The target is a polymerase beta nucleotidyltransferase domain-containing protein from Thermococcaceae.

Target sequence: MNEKIINELKNFAKDLKELLGEKLVAVIVFGSVLASKRFEDIDILIVVDNTSKDELKEIRRLKLKYRYKLGKYIDLNMCKFSDLDKGVVYTAVAFGKELYSTEKWINKKKEIKKRAKEQKLQFIEKYGKKVVRWELAELIN

Starting minibinder: RLLRLRIDIEITKRRVGGRSYYSARASARATVDDDDDSVSREDIARRVRANLRRLGFPVVEIRLD

Computed backbone of the complex, before any changes:
């Protein structure tokens, strides 16, 4: 785990909170930055209620600020809190580290994990790779 | 008759033109409860793709085991 980089990314999350206030639901870092000393990119999921065009512009400015500060490309994935049925969200929930969280996110995470369990999704590691295993059955004629 | 699927999904990232795209690389294993092997590999692949799409995984590659 890259502690100095993670600590700077906590500052990025703080700046996001200052910008977005109550609109910010969660900030999660995931991907190779958590597992490898050698990584190209920093993967981040930002969960928000709503954003204006001006706020999106400021988020891009913060991305550039921290890209320069860290010397690494920051791959921002933005999702609305109302639209979380996406593969990147499952990956971030299963394997990510939360840099910022809210009660709203904690409750939503429980729902996502319950739904994943009902669909028999398993989060496993195979030879250094993070894998989602899905077992299901279908009626056939 | 039940078709049982085990789908292992690896989320991969590709960078194209400065943008990052997340895609799913899937491998699937299929069995049928009855001793009936009438389900084709193409039918299995179609069903795997449909299920992955339903969960919101943009499927790039499916490998059948």
């Amino acid at each position: 785990m890259n502690e100095k980089i993670i600590n700077e990314l906590k500052n990025f999350a703080k700046d996001l909170k200052e910008l977005l206030g109550e609109k910010l639901v969660a900030v999660i870092v995931f991907g190779s930055v958590l597992a490898s000393k050698r990584f190209e990119d920093i993967d981040i999921l930002i969960v928000v209620d709503n954003t204006s065009k001006d706020e999106l512009k400021e988020i891009r400015r913060l991305k550039l600020k921290y890209r320069y500060k860290l010397g690494k490309y920051i791959d921002l994935n933005m999702c609305k809190f109302s639209d979380l049925d996406k593969g990147v969200v499952y990956t971030a929930v299963a394997f990510g580290k939360e840099l910022y969280s809210t009660e709203k996110w904690i409750n939503k995470k429980k729902e996502i994990k319950k739904r994943a369990k009902e669909q028999k999704l398993q989060f496993i590691e195979k030879y250094g790779k993070k894998v989602v295993r899905w077992e299901l059955a279908e009626l056939i004629n | 008759r039940l078709l049982r699927l085990r789908i292992d999904i690896e989320i991969t990232k590709r960078r194209v033109g400065g943008r990052s795209y997340y895609s799913a690389r899937a491998s699937a294993r299929a069995t049928v409860d009855d001793d009936d092997d009438s389900v084709s590999r193409e039918d299995i692949a179609r069903r795997v793709r449909a299920n992955l799409r339903r969960l919101g995984f943009p499927v790039v590659e499916i490998r059948l085991d």

All structures and binding outcomes here are computed predictions, not measurements.

## Round 1

The binder variant p.Arg1Glu + p.Arg6Tyr + p.Leu55Phe is predicted to reduce affinity. In the starting binder, first-strand Arg1 lies against target Ile140, Arg6 forms a salt bridge with target Glu135, and helical Leu55 touches target Leu121 and Trp134. The variant has no reliable pose, so the lost charge pair and crowding by phenylalanine are only possible causes. The start remains the parent sequence.

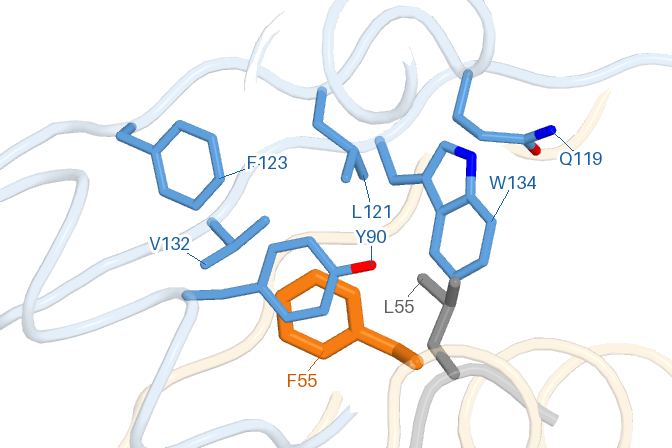
Binder p.Leu55Phe near target Leu121 and Trp134, with the old side chain gray, the new one orange and target residues blue. Dashes in these pictures mark polar contacts in a single prediction; the description keeps to bonds found in a majority of the models.

## Round 2

Introduced into the binder, p.Ile9Val + p.Ile11Ala + p.Asn51Glu gives improved predicted affinity. Val9 keeps the backbone hydrogen bond to target Val132 but shifts its packing to Trp134. Helical Glu51 hydrogen-bonds to that tryptophan, whereas Asn51 bonded to target Glu138. Loop position 11 only grazes the target before and after.

Closer engagement of the indole, which offers both a nonpolar face and a hydrogen-bond donor, may explain the gain, though no mutation is isolated. All three enter the parent sequence.

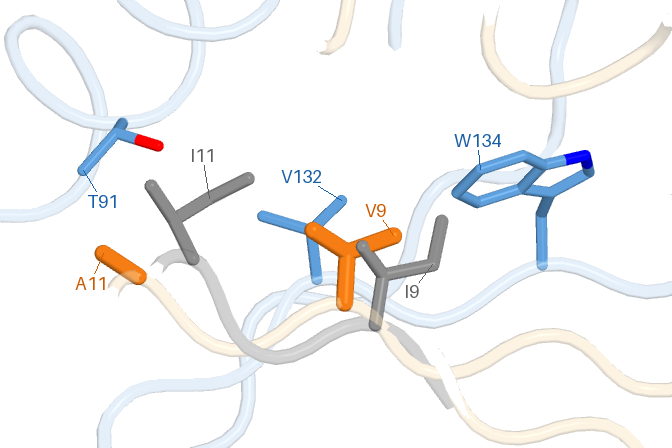
Binder p.Ile9Val + p.Ile11Ala with target Thr91, Val132 and Trp134.

## Round 3

The modelled interaction of p.Arg6His + p.Val39Ala + p.Leu55Asn loses much strength against the parent sequence. The parent's Arg6 sits beside the like-charged target Arg133, loop Val39 is peripheral, and Leu55 rests against target Gln119 and Trp134. The variant cannot be placed with confidence, but polar asparagine is plausibly a poor cover for the tryptophan.

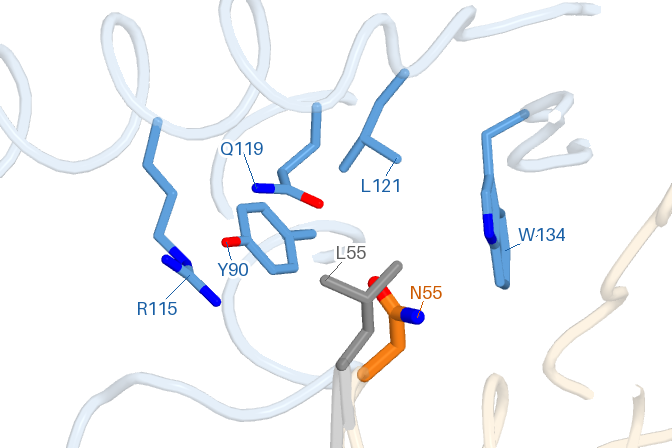
Binder p.Leu55Asn, overlaid on the parent pose, with target Gln119, Leu121 and Trp134.

## Round 4

If we introduce p.Asp8Val + p.Lys13Arg, we expect much looser binding. The parent's strand residue Asp8 pairs with target Arg133, while loop Lys13 forms salt bridges to target Asp41, Asp43 and Asp75. Valine removes a charge, and arginine's broad tip may fit the acidic cluster poorly. No dependable pose emerges to separate these effects.

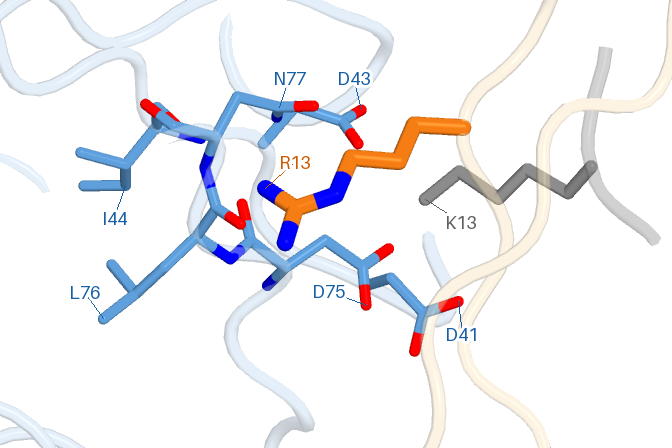
Binder p.Lys13Arg, overlaid on the parent pose, with target Asp41, Asp43 and Asp75.

## Round 5

In the computed complex, p.Glu10Asp + p.Lys13Arg + p.Leu52Tyr is a strongly affinity-reducing change. In the parent, strand Glu10 touches target Lys129 and helical Leu52 touches target Trp134. The new contacts are uncertain. Arg13 is again a suspect, although tyrosine could also crowd the tryptophan.

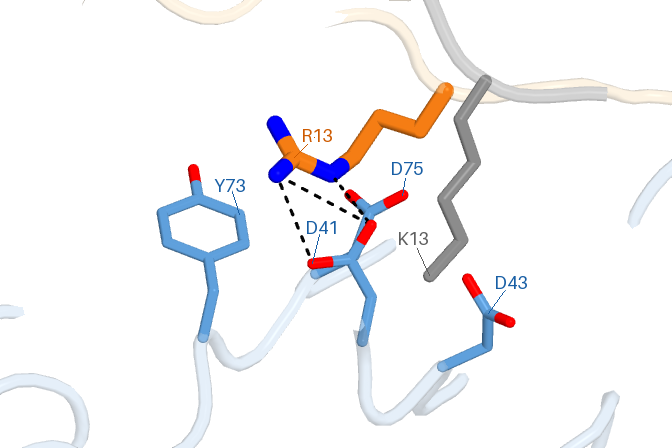
Binder p.Lys13Arg with target Asp41, Asp43, Tyr73 and Asp75.

## Round 6

With p.Lys13Arg + p.Tyr22Ala + p.Glu51Leu, predicted affinity is severely compromised. Tyr22, on the parent's third strand, contacts target Val88 and hydrogen-bonds to Thr91. Alanine cannot make that bond, nor can leucine reproduce the bond from Glu51 to target Trp134. These losses may compound the change at position 13, but the variant's placement is unresolved.

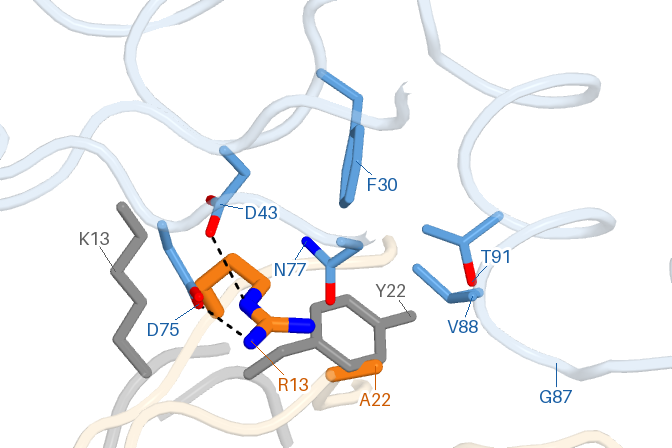
Binder p.Lys13Arg + p.Tyr22Ala with target Asp43, Asp75, Val88 and Thr91.

## Round 7

The interaction made by p.Arg4Ala + p.Glu51Lys is predicted to be far weaker than that of the parent sequence. Strand residue Arg4 only brushes target Leu136 and Ala137, whereas Glu51 lies against target Trp134 and Leu136. Lysine cannot accept the indole's hydrogen bond, a plausible cause that remains unconfirmed without a trustworthy pose.

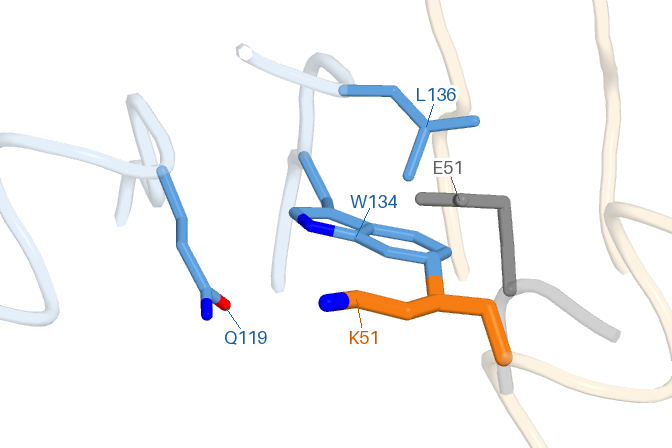
Binder p.Glu51Lys with target Gln119, Trp134 and Leu136.

## Round 8

If we introduce p.Leu5Val + p.Glu10Asp, we expect much tighter binding. Val5 preserves leucine's packing and backbone hydrogen bond with target Leu136, while the shorter Asp10 largely withdraws from target Lys129. Elsewhere, binder Arg4 gains a salt bridge to target Glu135 and Ala11 settles against target Phe95, although Lys13 loses target Asp41.

Valine favors strands and may steady the pairing, but the two mutations' contributions cannot be separated. Both join the parent sequence.

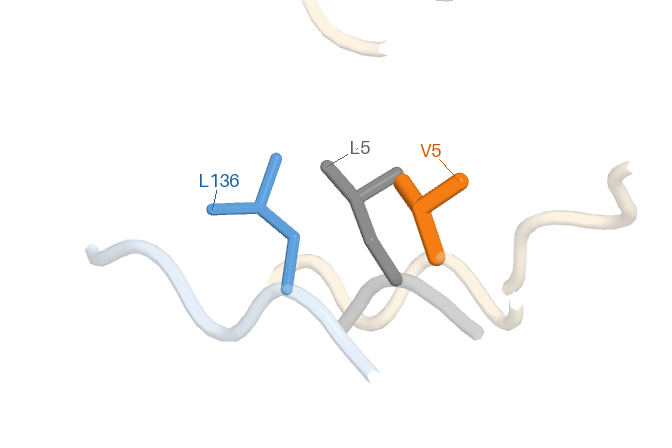
Binder p.Leu5Val with target Leu136.

## Round 9

The p.Leu2Arg + p.Asp8Val variant is computed to reduce affinity sharply. Leu2, on the parent's first strand, lies along target Ala137, Glu138 and Leu139. The variant has no credible pose, perhaps because it puts charge at a largely nonpolar contact while removing the acid that pairs with target Arg133.

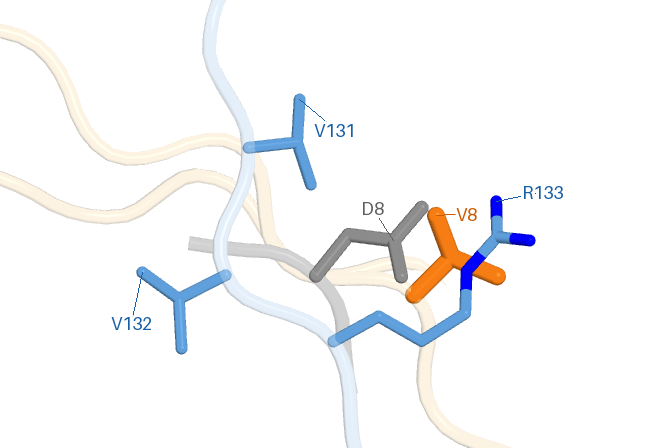
Binder p.Asp8Val, overlaid on the parent pose, with target Val131, Val132 and Arg133.

## Round 10

Introduced into the binder, p.Leu2Arg + p.Lys13Arg leaves predicted affinity greatly compromised. Arg2 gives up leucine's packing and merely skims target Glu138 and Ile140. Arg13 retains the salt bridge to target Asp75 but lacks lysine's hydrogen bond to Asn77. Either loss could matter, and conserving a charge evidently need not conserve every contact.

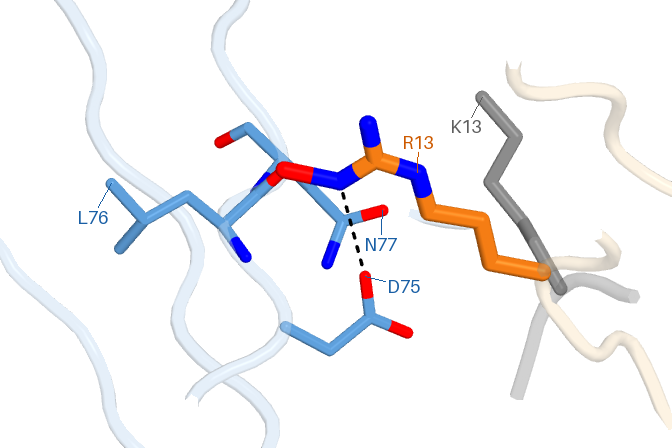
Binder p.Lys13Arg, with the parent overlaid on the new pose, near target Asp75, Leu76 and Asn77.

## Round 11

The modelled interaction of p.Leu2Arg + p.Lys13Arg + p.Tyr22Trp loses much strength against the parent sequence. Added to the previous pair, tryptophan replaces the tyrosine that hydrogen-bonds to target Thr91. The larger ring brings no rescue, and the pose is too uncertain to show its own effect.

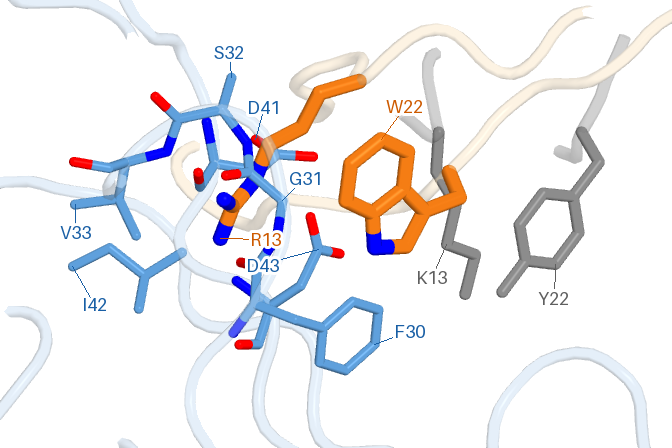
Binder p.Lys13Arg + p.Tyr22Trp, overlaid on the parent pose, with target Phe30, Asp41 and Asp43.

## Round 12

With p.Asp8Val + p.Ser38Arg, we expect far looser binding. Val8 touches target Arg133 and Glu135 but loses aspartate's salt bridge. Loop position 38 makes no lasting target contact in either form.

The strand pairing slips by two residues: binder Leu3 now bonds to target Ile140 and Val5 to target Glu138, while Arg1 loses its hold on Ile140. This suggests that Asp8 helps set the strand's alignment, though it is never mutated alone.

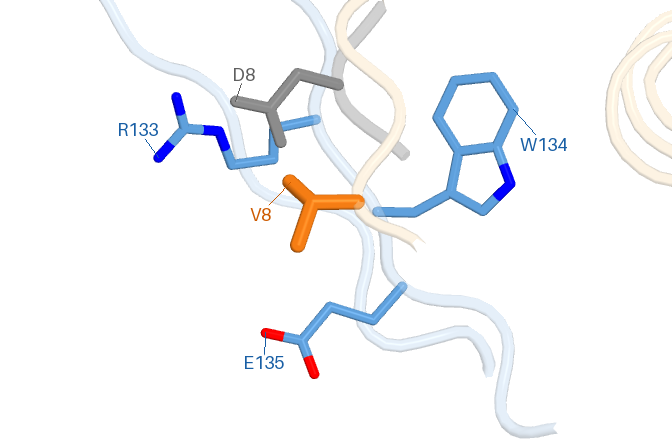
Binder p.Asp8Val, with the parent overlaid on the new pose, near target Arg133, Trp134 and Glu135.

## Round 13

For the modelled complex, p.Arg1Met + p.Leu2Arg is a strongly affinity-reducing change. The parent's Arg1 rests on target Ile140 and shares a backbone hydrogen bond with it. Methionine could in principle do both, which casts suspicion on losing Leu2, but no reliable pose supports that reading.

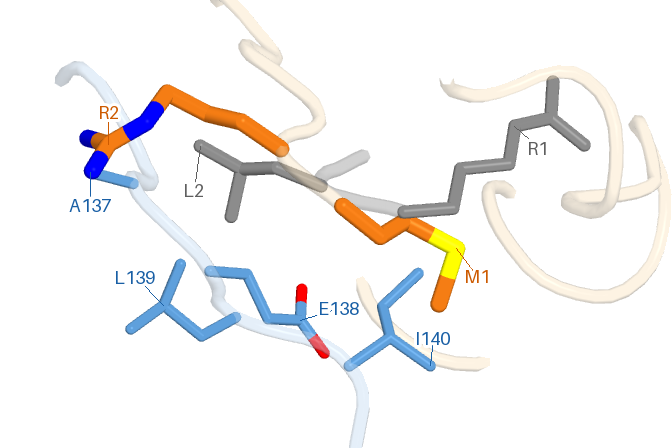
Binder p.Arg1Met + p.Leu2Arg with target Ala137 through Ile140.

## Round 14

Placed in the binder, p.Arg1Asp + p.Phe57Val gives a severely compromised predicted affinity. The parent's loop residue Phe57 spans target Gly87, Thr91 and Trp134. Valine may be too small for that space, and aspartate may be a poor neighbor for target Ile140. The variant's own contacts remain undetermined.

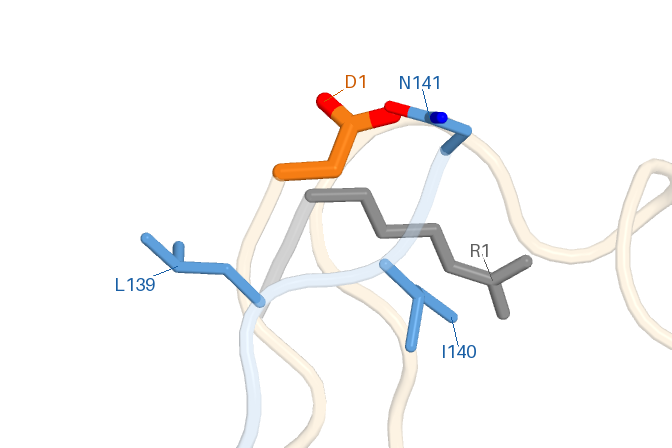
Binder p.Arg1Asp, overlaid on the parent pose, with target Leu139, Ile140 and Asn141.

## Round 15

The interaction made by p.Leu2Arg + p.Val9Ile is predicted to fall far below that of the parent sequence. Restoring isoleucine adds bulk where binder Val9 meets target Trp134. With no convincing pose, and with Arg2 already present in other weak variants, the reversion cannot be assigned the blame.

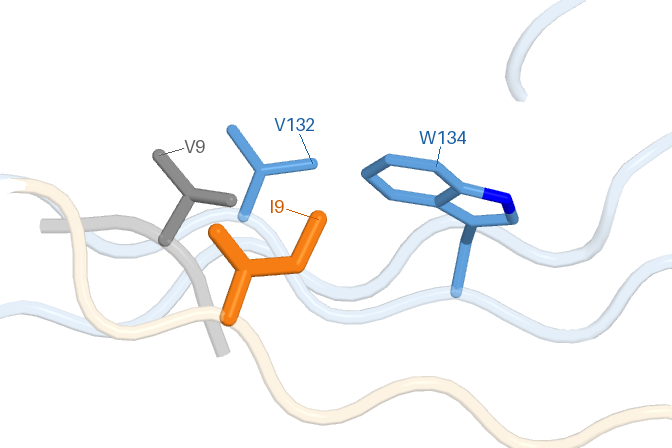
Binder p.Val9Ile with target Val132 and Trp134.

## Round 16

If we introduce p.Arg1Met + p.Leu2Arg + p.Tyr22Trp, we expect much looser binding. The mutations alter the strand tip beside target Ala137 through Ile140 and the hydrogen-bond partner of target Thr91. The complex is again poorly defined, as it is with the first two mutations alone, so tryptophan need not be the cause.

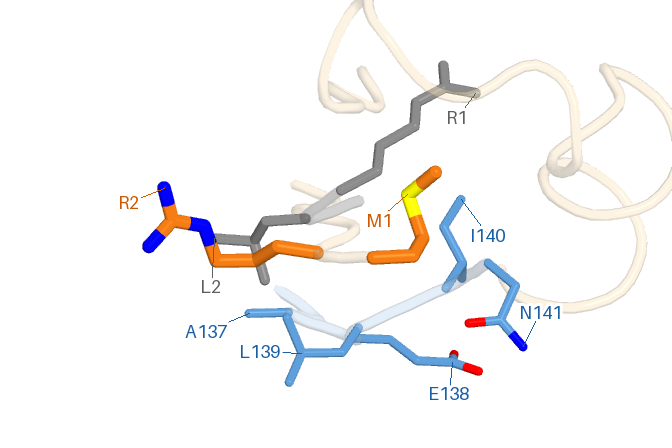
Binder p.Arg1Met + p.Leu2Arg, overlaid on the parent pose, with target Ala137 through Asn141.

## What the predictions favor

The best design is the round 8 variant, carrying p.Leu5Val + p.Ile9Val + p.Glu10Asp + p.Ile11Ala + p.Asn51Glu. It is predicted to bind far better than the start.

Final sequence: RLLRVRIDVDATKRRVGGRSYYSARASARATVDDDDDSVSREDIARRVRAELRRLGFPVVEIRLD

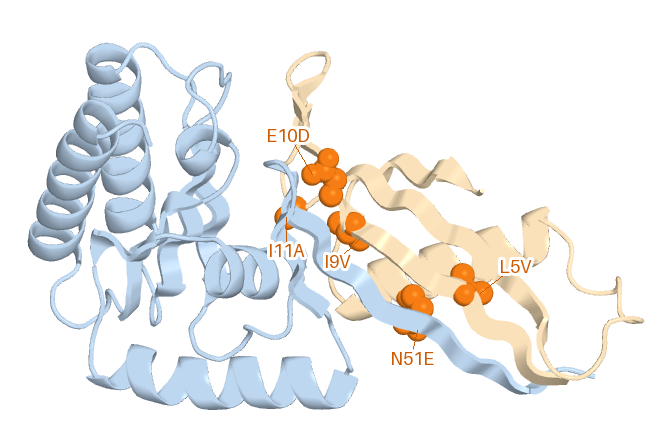
The whole final complex, with the target pale blue, the binder pale orange and side chains that differ from the start as orange spheres.

The predictions favor a binder strand that pairs, through the backbone of its odd positions from 1 to 11, with the target segment from Ile140 back to Lys130. The preferred strand has nonpolar Leu2, compact Val5, Val9 and Ala11, and a short Asp10. Its Arg4 and Asp8 complement the charges of target Glu135 and Arg133, respectively.

Target Trp134 is the hub of side-chain packing, surrounded by the binder's hydrophobic Ile7, Val9, Leu52, Leu55 and Phe57, with Glu51 as a hydrogen-bond acceptor. Positive binder residues meet the target's acids: Lys13 with Asp75, Arg15 with Asp41 and Arg47 with Glu138. Binder Tyr22 adds a hydrogen bond to target Thr91.

The predictions consistently disfavor variants with arginine at binder position 2 or 13, or valine at 8. Variants replacing Arg1, Tyr22, Glu51 or the hydrophobic residues at 52, 55 and 57 also fare poorly. Because every mutation comes with others, these are preferences inferred from combinations.